The target is a putative capsular polysaccharide biosynthesis protein from Streptococcus pneumoniae, with the sequence: MFIQKIKKIIRVFLRKSLVKDYRQRIQNKEFTLITSNCVGGLISHDLGLQFRSPTINMYIEAADFIQFCSHLERYLKEDLSFIEVNQDGHFVALCGDIKIYIVHYNSFEEFAKKWSERAKRVDFDQLYLMMSERDGCRYEDIVKFDTLPYKNKVIFTSKEMPEIQSAFYIPGIETKNNQKHKVKSVTTYLNSFTGKRYIDLFDFVEFLNTGRKQLSKYEK

The starting binder is a 91-residue minibinder: SEKKELVDELIEKVENGEINDDDQIEDAARRLLYVLMNDDGDDDDDDDFAFDFDFFDGDGDDDGDDDPYDFFTPETLKEILKQLRKEMDKE

Predicted complex (target, then binder):
């Protein structure tokens, strides 16, 4: 619908001053942000930075993402192969033994070309990992993610998990109504009246600058 | 209508230079969104993993120079308002 397109465009306008603040605060522009879904692309886009990671406009199921991160250097050298177009119209690819669900590309060939180019930009000394409690994520997956040997990592969770050092609780992403129980993507808009998304509750600029996990300031 | 009056007001303000800087554009956008959302309420089903930039050129990835937020100018706002006004006249 035309009106829905206009609303989306307006929400982008509403993000402009927020993004301006992020761009003024970011100090580490050399990061490689490996993510299980589209949030990494959103962050790099908002910061006005070139994508230095292949995990852009795609998602990987939780167990596969952990496997991917466990042998990152190996997987980044793998050639992608096309499997199918699924029921939702998404291209599905294999990177070795893990599945990648491709969104917002016109073809598998376009995605594979971009994946290869961006994989070459990965800096293993500047790795930052973000995962979400989505796409088949179980508690044991969260524990496995927490044990990965990466200094700078975070998993966004729908509940507080003080025993999980890499967990960061995002209030409001759990839907507890009697209809369905699911976890929202952190790329979802927080409400209808601002340009804020759930990811904006997490201070990702500070995370990329120092590795610190903290709530975004409003009172700051 | 109230929606039409706001859209016409905002077009005039862009043309007159009263909407020119980022703060003025954001205020205009917020006023417009409030009026457009007033009848529909919250839209919780908007669970899009990818950036839908059909309105904007490319991903900017390999060129590194195009900032998609630089396309949000008074002129872009005016074009959006004119398109919206045209759709309102079809009602």
């Amino acid at each position: 619908m035309f009106i829905q397109k206009i609303k989306k465009i307006i929400r982008v306008f509403l993000r402009k001053s927020l993004v301006k603040d992020y761009r003024q605060r970011i100090q580490n522009k050399e990061f490689t942000l490996i993510t299980s879904n589209c949030v990494g692309g959103l962050i790099s886009h908002d910061l006005g930075l070139q994508f230095r990671s292949p995990t852009i406009n795609m998602y990987i199921e939780a167990a596969d993402f952990i496997q991917f991160c466990s042998h990152l250097e190996r997987y980044l050298k793998e050639d992608l192969s096309f499997i199918e177009v699924n029921q939702d119209g998404h291209f599905v690819a294999l990177c070795g033994d893990i599945k990648i669900y491709i969104v917002h590309y016109n073809s598998f060939e376009e995605f594979a070309k971009k994946w290869s180019e961006r994989a070459k930009r990965v800096d293993f000394d500047q790795l930052y990992l973000m995962m979400s409690e989505r796409d088949g994520c179980r508690y044991e997956d969260i524990v496995k993610f927490d044990t990965l040997p990466y200094k700078n990592k975070v998993i966004f969770t729908s509940k507080e998990m003080p025993e999980i050092q890499s967990a960061f609780y995002i209030p409001g992403i759990e839907t507890k109504n009697n209809q369905k129980h699911k976890v929202k993507s952190v790329t979802t808009y927080l409400n209808s009246f601002t340009g804020k998304r759930y990811i904006d509750l997490f201070d990702f600029v500070e995370f990329l600058n120092t590795g610190r996990k903290q709530l975004s300031k409003y009172e700051k | 209508s109230e929606k039409k009056e706001l859209v016409d007001e905002l077009i005039e303000k862009v043309e007159n230079g009263e909407i020119n800087d980022d703060d003025q554009i954001e205020d205009a956008a917020r006023r417009l969104l409030y009026v457009l959302m007033n009848d529909d309420g919250d839209d919780d089903d908007d669970d899009d993993f990818a950036f839908d930039f059909d309105f904007f050129d490319g991903d900017g990835d390999d060129d590194g120079d195009d900032d998609p937020y630089d396309f949000f100018t008074p002129e872009t706002l005016k074009e959006i308002l004119k398109q919206l006004r045209k759709e309102m006249d079809k009602e």

The site includes the target's N-terminal helix, where Ile6, Ile10 and Phe13 alternate with lysines and arginines, a second patch around His45, and a loop running from Thr187 to Arg197. All structures here are predictions, and every effect on binding is computed from them rather than measured. Each step makes replacements in the template, the best binder so far. The starting binder has no reliable placement on the target.

The first step changes Asp52 to Pro, Asp61 to Leu and Phe72 to Met, for a predicted gain. The binder now takes up a defined position, with Pro52 against the target's Val12, Met72 against its Phe13, and Leu61 grazing its Gly48 to Gln50 loop. Trading two carboxylates for nonpolar groups may make these binder loop positions easier to bury, though no single replacement can be credited. This becomes the template.

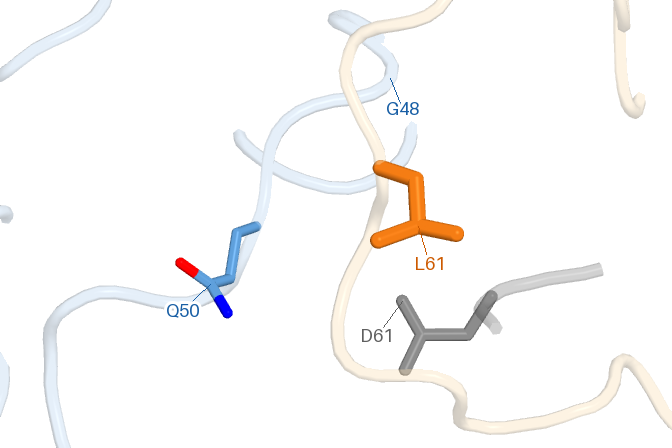
Asp61 to Leu near the target's Gly48 and Gln50, with the old binder laid onto the new pose, the old side chain gray, the new one orange and target residues blue. These views use one predicted model apiece and draw its polar contacts as dashes; the discussion ignores those that don't recur across predictions.

Next come Lys3 to Ala and Met72 to Leu. The predicted loss is large, and the pair is dropped. In the template, Lys3 has no stable partner and Met72 rests on the target's Phe13; the variant cannot be placed reliably. These contacts do not explain so severe an effect.

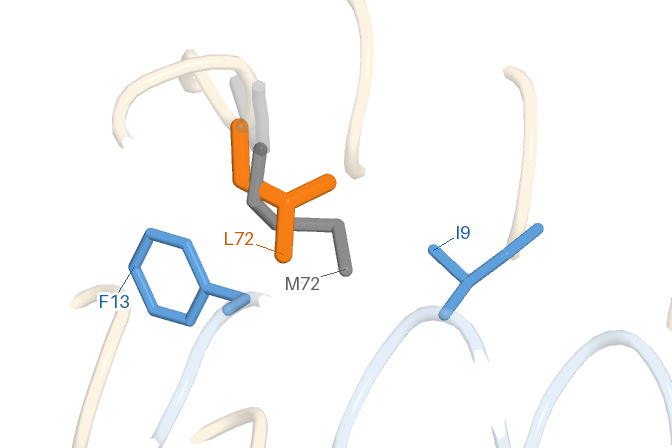
Met72 to Leu beside the target's Ile9 and Phe13.

Changing Glu26 to Lys, Ala29 to Gln and Pro68 to Val brings a large predicted loss, so the template stands. Before, Glu26 skims the target's N-terminal helix, Ala29 fits against its Phe13 and Leu14, and Pro68 meets its His45. Afterwards no dependable pose remains. A long polar glutamine may not fit where a methyl group sits between helices.

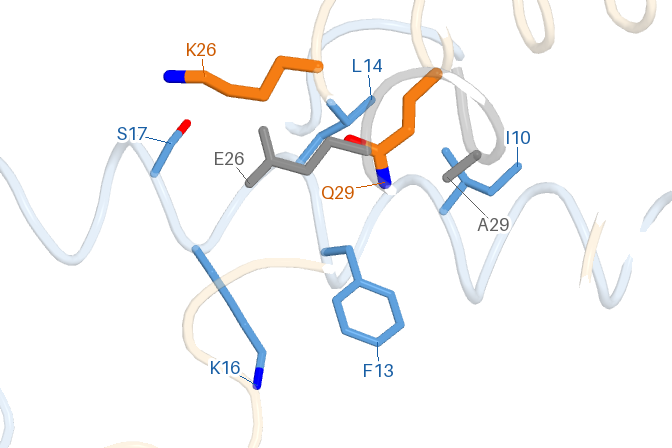
Ala29 to Gln and Glu26 to Lys facing the target's Phe13, Leu14 and Ser17.

Lys13 to Glu, Met37 to Ile and Pro52 to Glu together give a predicted loss and are set aside. The pose again becomes uncertain. Lys13 has no regular contact to lose, whereas Pro52 lies on the target's Val12 and Met37 on its Asn191 and Phe193. A shorter, branched isoleucine may cover that loop less well than methionine, but the cause is not isolated.

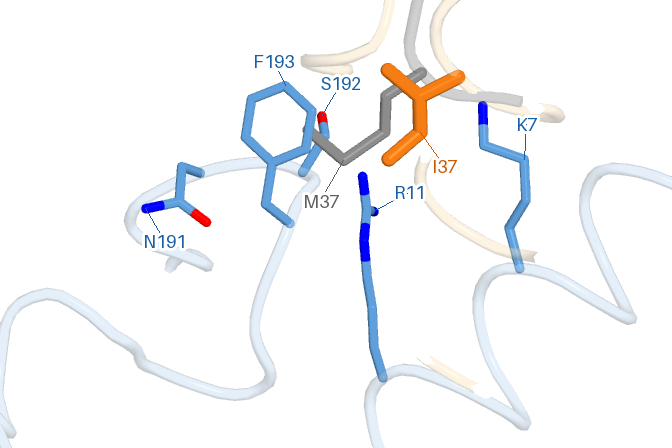
Met37 to Ile near the target's Asn191 and Phe193.

With Leu36 to Ser and Phe71 to Tyr, the result is a predicted loss, and neither is kept. In the template, Leu36 lies along the target's Lys7, also making a backbone hydrogen bond to it, and Phe71 nestles among the target's Ile9, Val12 and Phe13. The variant has no settled position, perhaps because both replacements bring hydroxyls to nonpolar contacts.

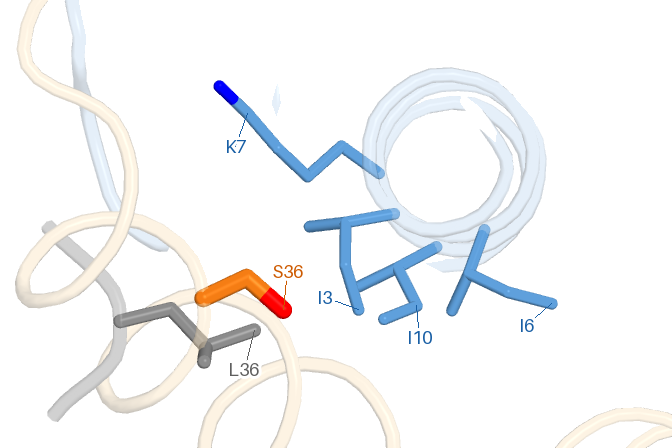
Leu36 to Ser beside the target's Ile6, Lys7 and Ile10.

The following step combines Phe51 to Asn, Phe55 to Val and Ile80 to Leu. Predicted binding is about unchanged, and the template stays. Binder position 51 exchanges a glancing contact with the target's Val12 for one with its Arg197, and Leu80 still meets the target's Ile6. Val55 gives up the target's His45 and only brushes its Asn57, but the binder's Phe53 moves onto that histidine, possibly compensating.

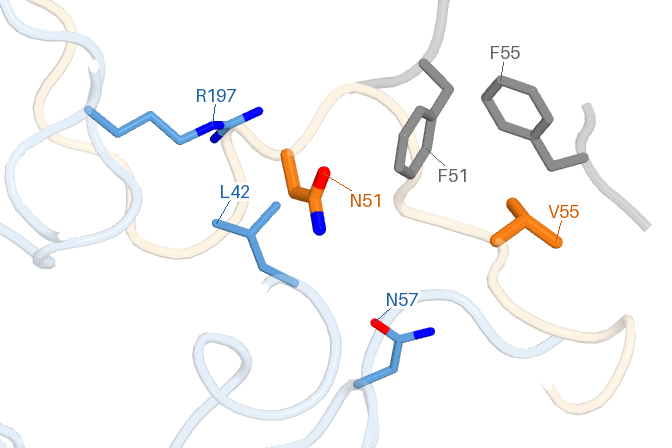
Phe51 to Asn and Phe55 to Val near the target's Leu42, Asn57 and Arg197, with the old binder laid onto the new pose.

Asp22 to Glu and Gly58 to Phe yield a predicted gain and enter the template. Glu22 preserves the salt bridge to the target's Lys16. Where glycine made no lasting contact, Phe58 covers the target's His45, Gly48 and Phe51. The pose shifts, and the binder's Phe55 gains the target's Gly41, Phe51 and Asn57. This aromatic packing plausibly outweighs the loss of Asp59's salt bridges to the target's Lys114 and Arg118, and of a backbone hydrogen bond to its Arg23.

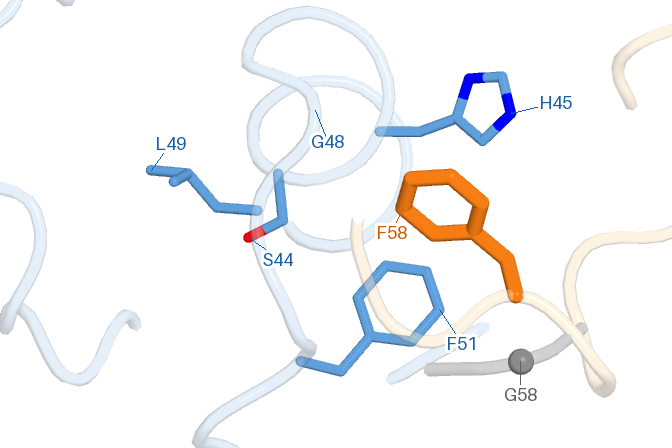
Gly58 to Phe beside the target's His45, Gly48 and Phe51.

Asp45 to Ser with Ile80 to Leu makes no appreciable predicted difference and is not adopted. Binder position 45 remains peripheral, grazing the target's Lys8 instead of its Thr188. Leu80 reaches the target's Ile9 as well as Ile6, while Pro68 slips off the target's His45. Either isomer seems adequate at position 80.

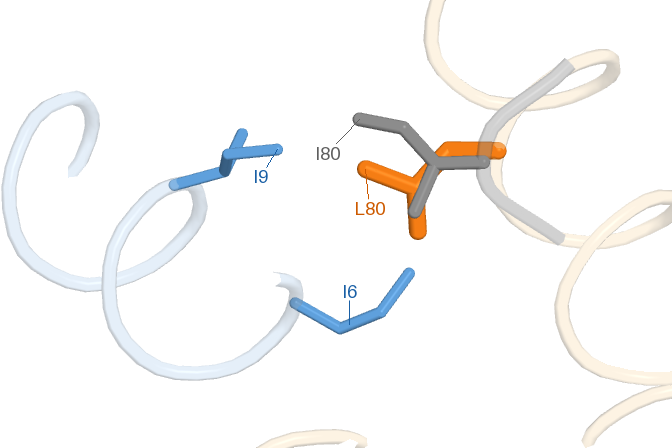
Ile80 to Leu next to the target's Ile6 and Ile9.

Pro52 to Glu, this time with Leu84 to Tyr, produces a predicted gain, and both are carried forward. Glu52 retains the packing on the target's Val12 and adds a hydrogen bond to its Tyr189 and a salt bridge to its Arg197. Glutamate suits such a spot, having two methylenes for packing and a charged tip. Position 84 trades the target's Phe2 for light contact with its Ile3 and Ile6. The earlier loss involving Glu52 may therefore reflect its companion replacements or the older template.

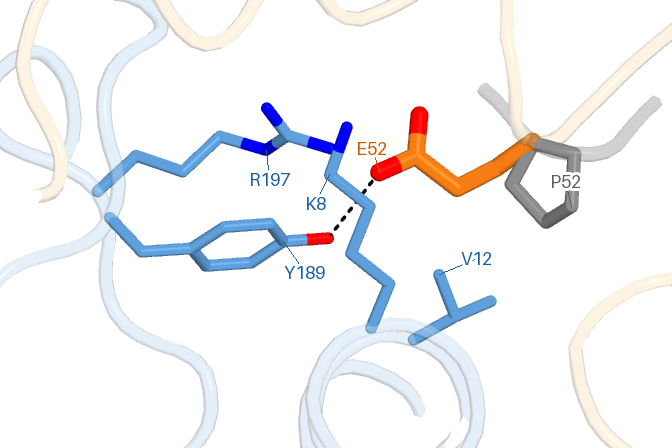
Pro52 to Glu among the target's Val12, Tyr189 and Arg197.

After Ile25 to Leu and Pro68 to Met, the prediction is essentially level, so the template is retained. Each new side chain keeps its predecessor's partner on the target, Phe13 for position 25 and His45 for position 68. Binder residues 52 and 53 let go of the target's Val12 without evident cost.

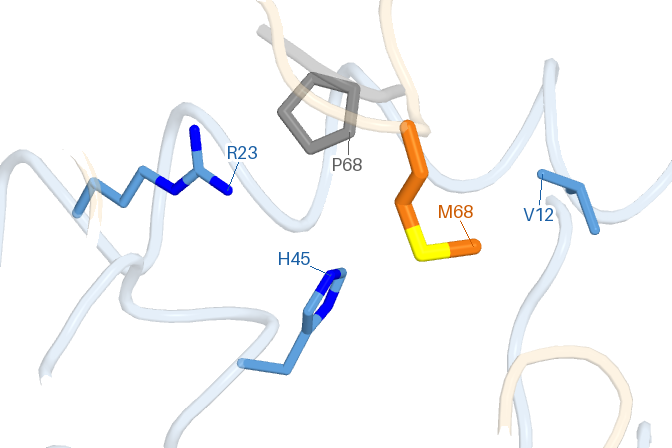
Pro68 to Met near the target's Arg23 and His45.

A predicted loss follows Met37 to Val, Pro68 to Met and Phe71 to Tyr, and the set is discarded. Val37 still touches the target's Phe193 but no longer its Asn191. Met68 and Tyr71 hold no consistent contacts, and Glu52 loses its hydrogen bond to the target's Tyr189. Since Met68 was just tolerated, suspicion falls on the shortened residue 37 and the hydroxyl added at 71.

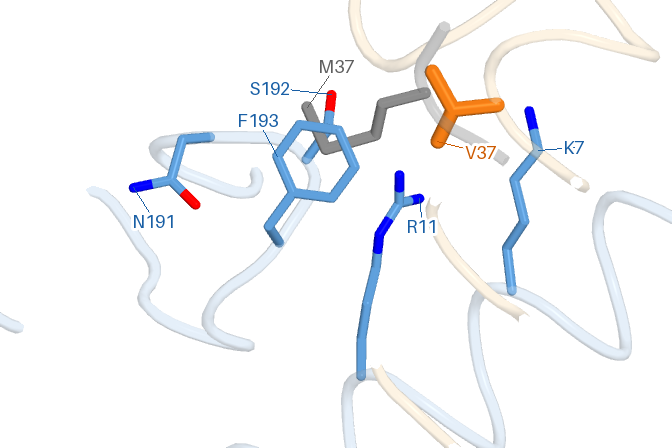
Met37 to Val facing the target's Asn191 and Phe193.

Asp44 to Pro and Met88 to Leu leave predicted binding much as it was and are not kept. Neither original residue engages the target steadily. Pro44 only brushes the target's Thr188 and Leu88 finds no partner, as expected at the margins of an interface.

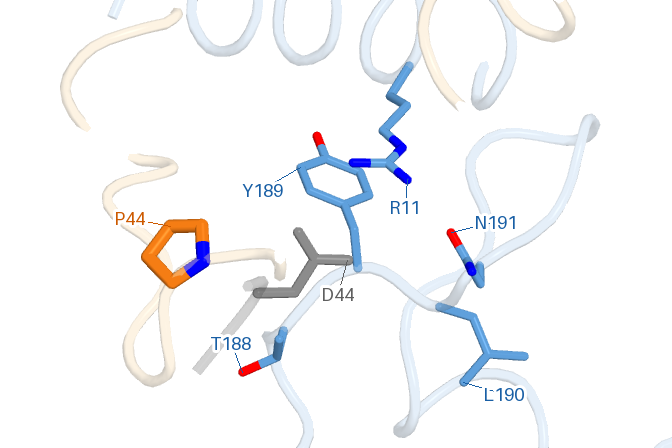
Asp44 to Pro near the target's Thr188 and Tyr189.

For Leu32 to Phe with Phe71 to Met, the outcome is a predicted loss, leaving the template in place. Phe32 adds the target's Ile6 to the existing contact with its Ile10, but Met71 abandons the target's Ile9, Val12 and Phe13, and Met37 loses the target's Asn191. Both tyrosine and methionine have now failed to hold the contacts at 71, suggesting a preference for a plain aromatic ring.

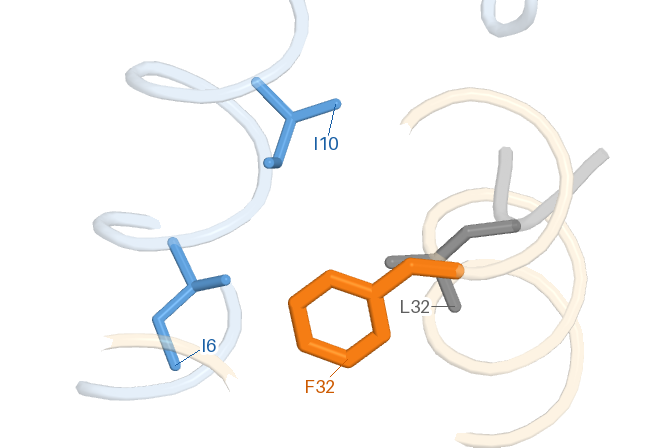
Leu32 to Phe beside the target's Ile6 and Ile10.

Glu26 to His and Ala29 to Tyr cause a large predicted loss and are rejected. In the template, Glu26 leans on the target's Phe13 and hydrogen-bonds to its Ser17, with Ala29 close against its Phe13 and Leu14. The variant has no trustworthy pose. As with glutamine, bulk at 29 may force the helices apart, although position 26 changes in both cases too.

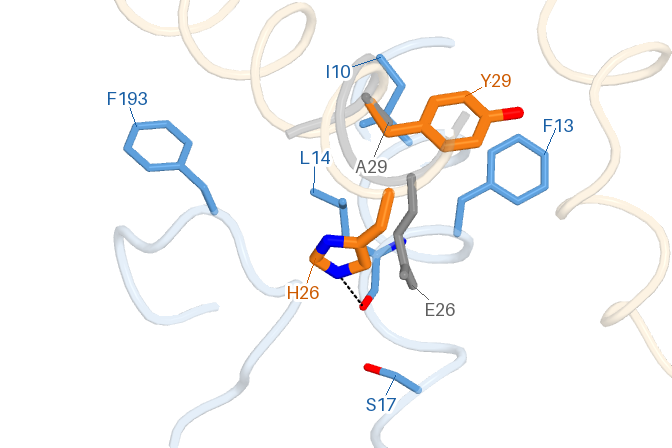
Ala29 to Tyr and Glu26 to His facing the target's Phe13, Leu14 and Ser17.

Ile25 to Leu, Glu26 to Arg and Asp46 to Glu deliver a predicted gain and form the new template. Leu25 stays on the target's Phe13, and Ala29 gains its Ile10. Yet Arg26 gives up the hydrogen bond to the target's Ser17 and only skims the helix, Glu46 loses a backbone hydrogen bond to the target's Thr188, and Tyr69 leaves the target's His45. The contacts do not readily account for the gain. Position 26 evidently tolerates a positive charge, which points further to position 29 in the earlier losses.

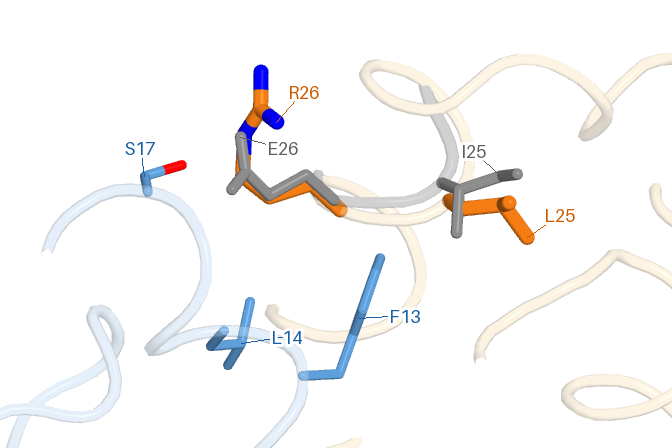
Glu26 to Arg and Ile25 to Leu beside the target's Phe13, Leu14 and Ser17.

Pairing Asp44 to Pro with Met72 to Leu gives neither a predicted gain nor a loss, and the template holds. Position 44 loses a faint contact with the target's Thr188, while Leu72 keeps the target's Phe13 and adds its Ile9. Leucine can thus fit here, so the large loss in the second step may owe more to Ala3 or to that early template.

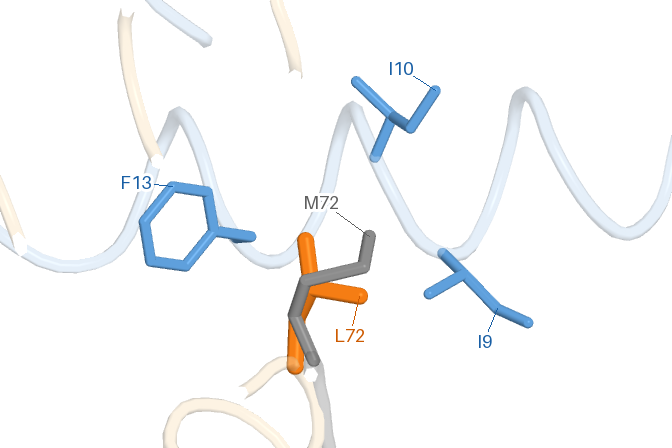
Met72 to Leu near the target's Ile9, Ile10 and Phe13.

The best design is the template formed by Ile25 to Leu, Glu26 to Arg and Asp46 to Glu, with a confidently modelled interface and a large predicted gain over the start: SEKKELVDELIEKVENGEINDEDQLRDAARRLLYVLMNDDGDDDDEDDFAFEFDFFDFDGLDDGDDDPYDFMTPETLKEILKQYRKEMDKE

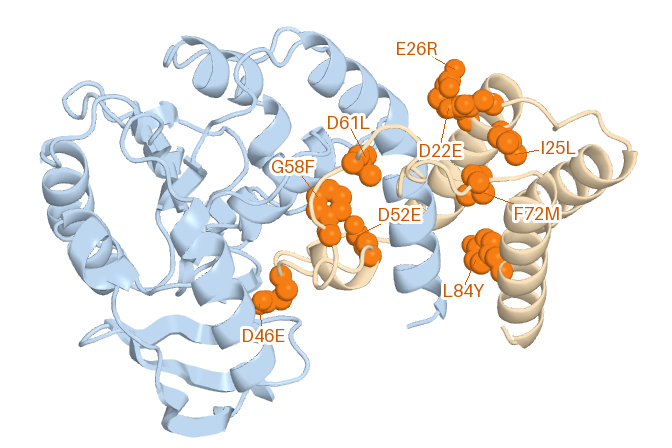
The final complex, with the target pale blue, the binder pale orange and side chains that differ from the start as orange spheres.

The predictions favor a binder that covers the nonpolar face of the target's N-terminal helix, from Ile6 to Leu14. That role falls to aliphatic side chains at binder positions 25, 32, 36 and 80, a small alanine at 29, phenylalanine at 71, and methionine or leucine at 72. The binder's Met37 reaches across to the target's Asn191 and Phe193, while its Phe55 and Phe58 supply rings for the patch around the target's His45 and Phe51.

Acidic residues appear most useful where they have definite partners: Glu52 with the target's Tyr189 and Arg197, Glu22 with its Lys16 and Lys20, and Asp59, Asp67 and Asp70 with its Arg121, Arg23 and Lys16, respectively. Binder positions 44, 45 and 88 seem to matter little. Although every replacement was tested in combination, the predictions argue against bulk at 29, a small polar residue at 36, short branched side chains at 37, and tyrosine or methionine at 71.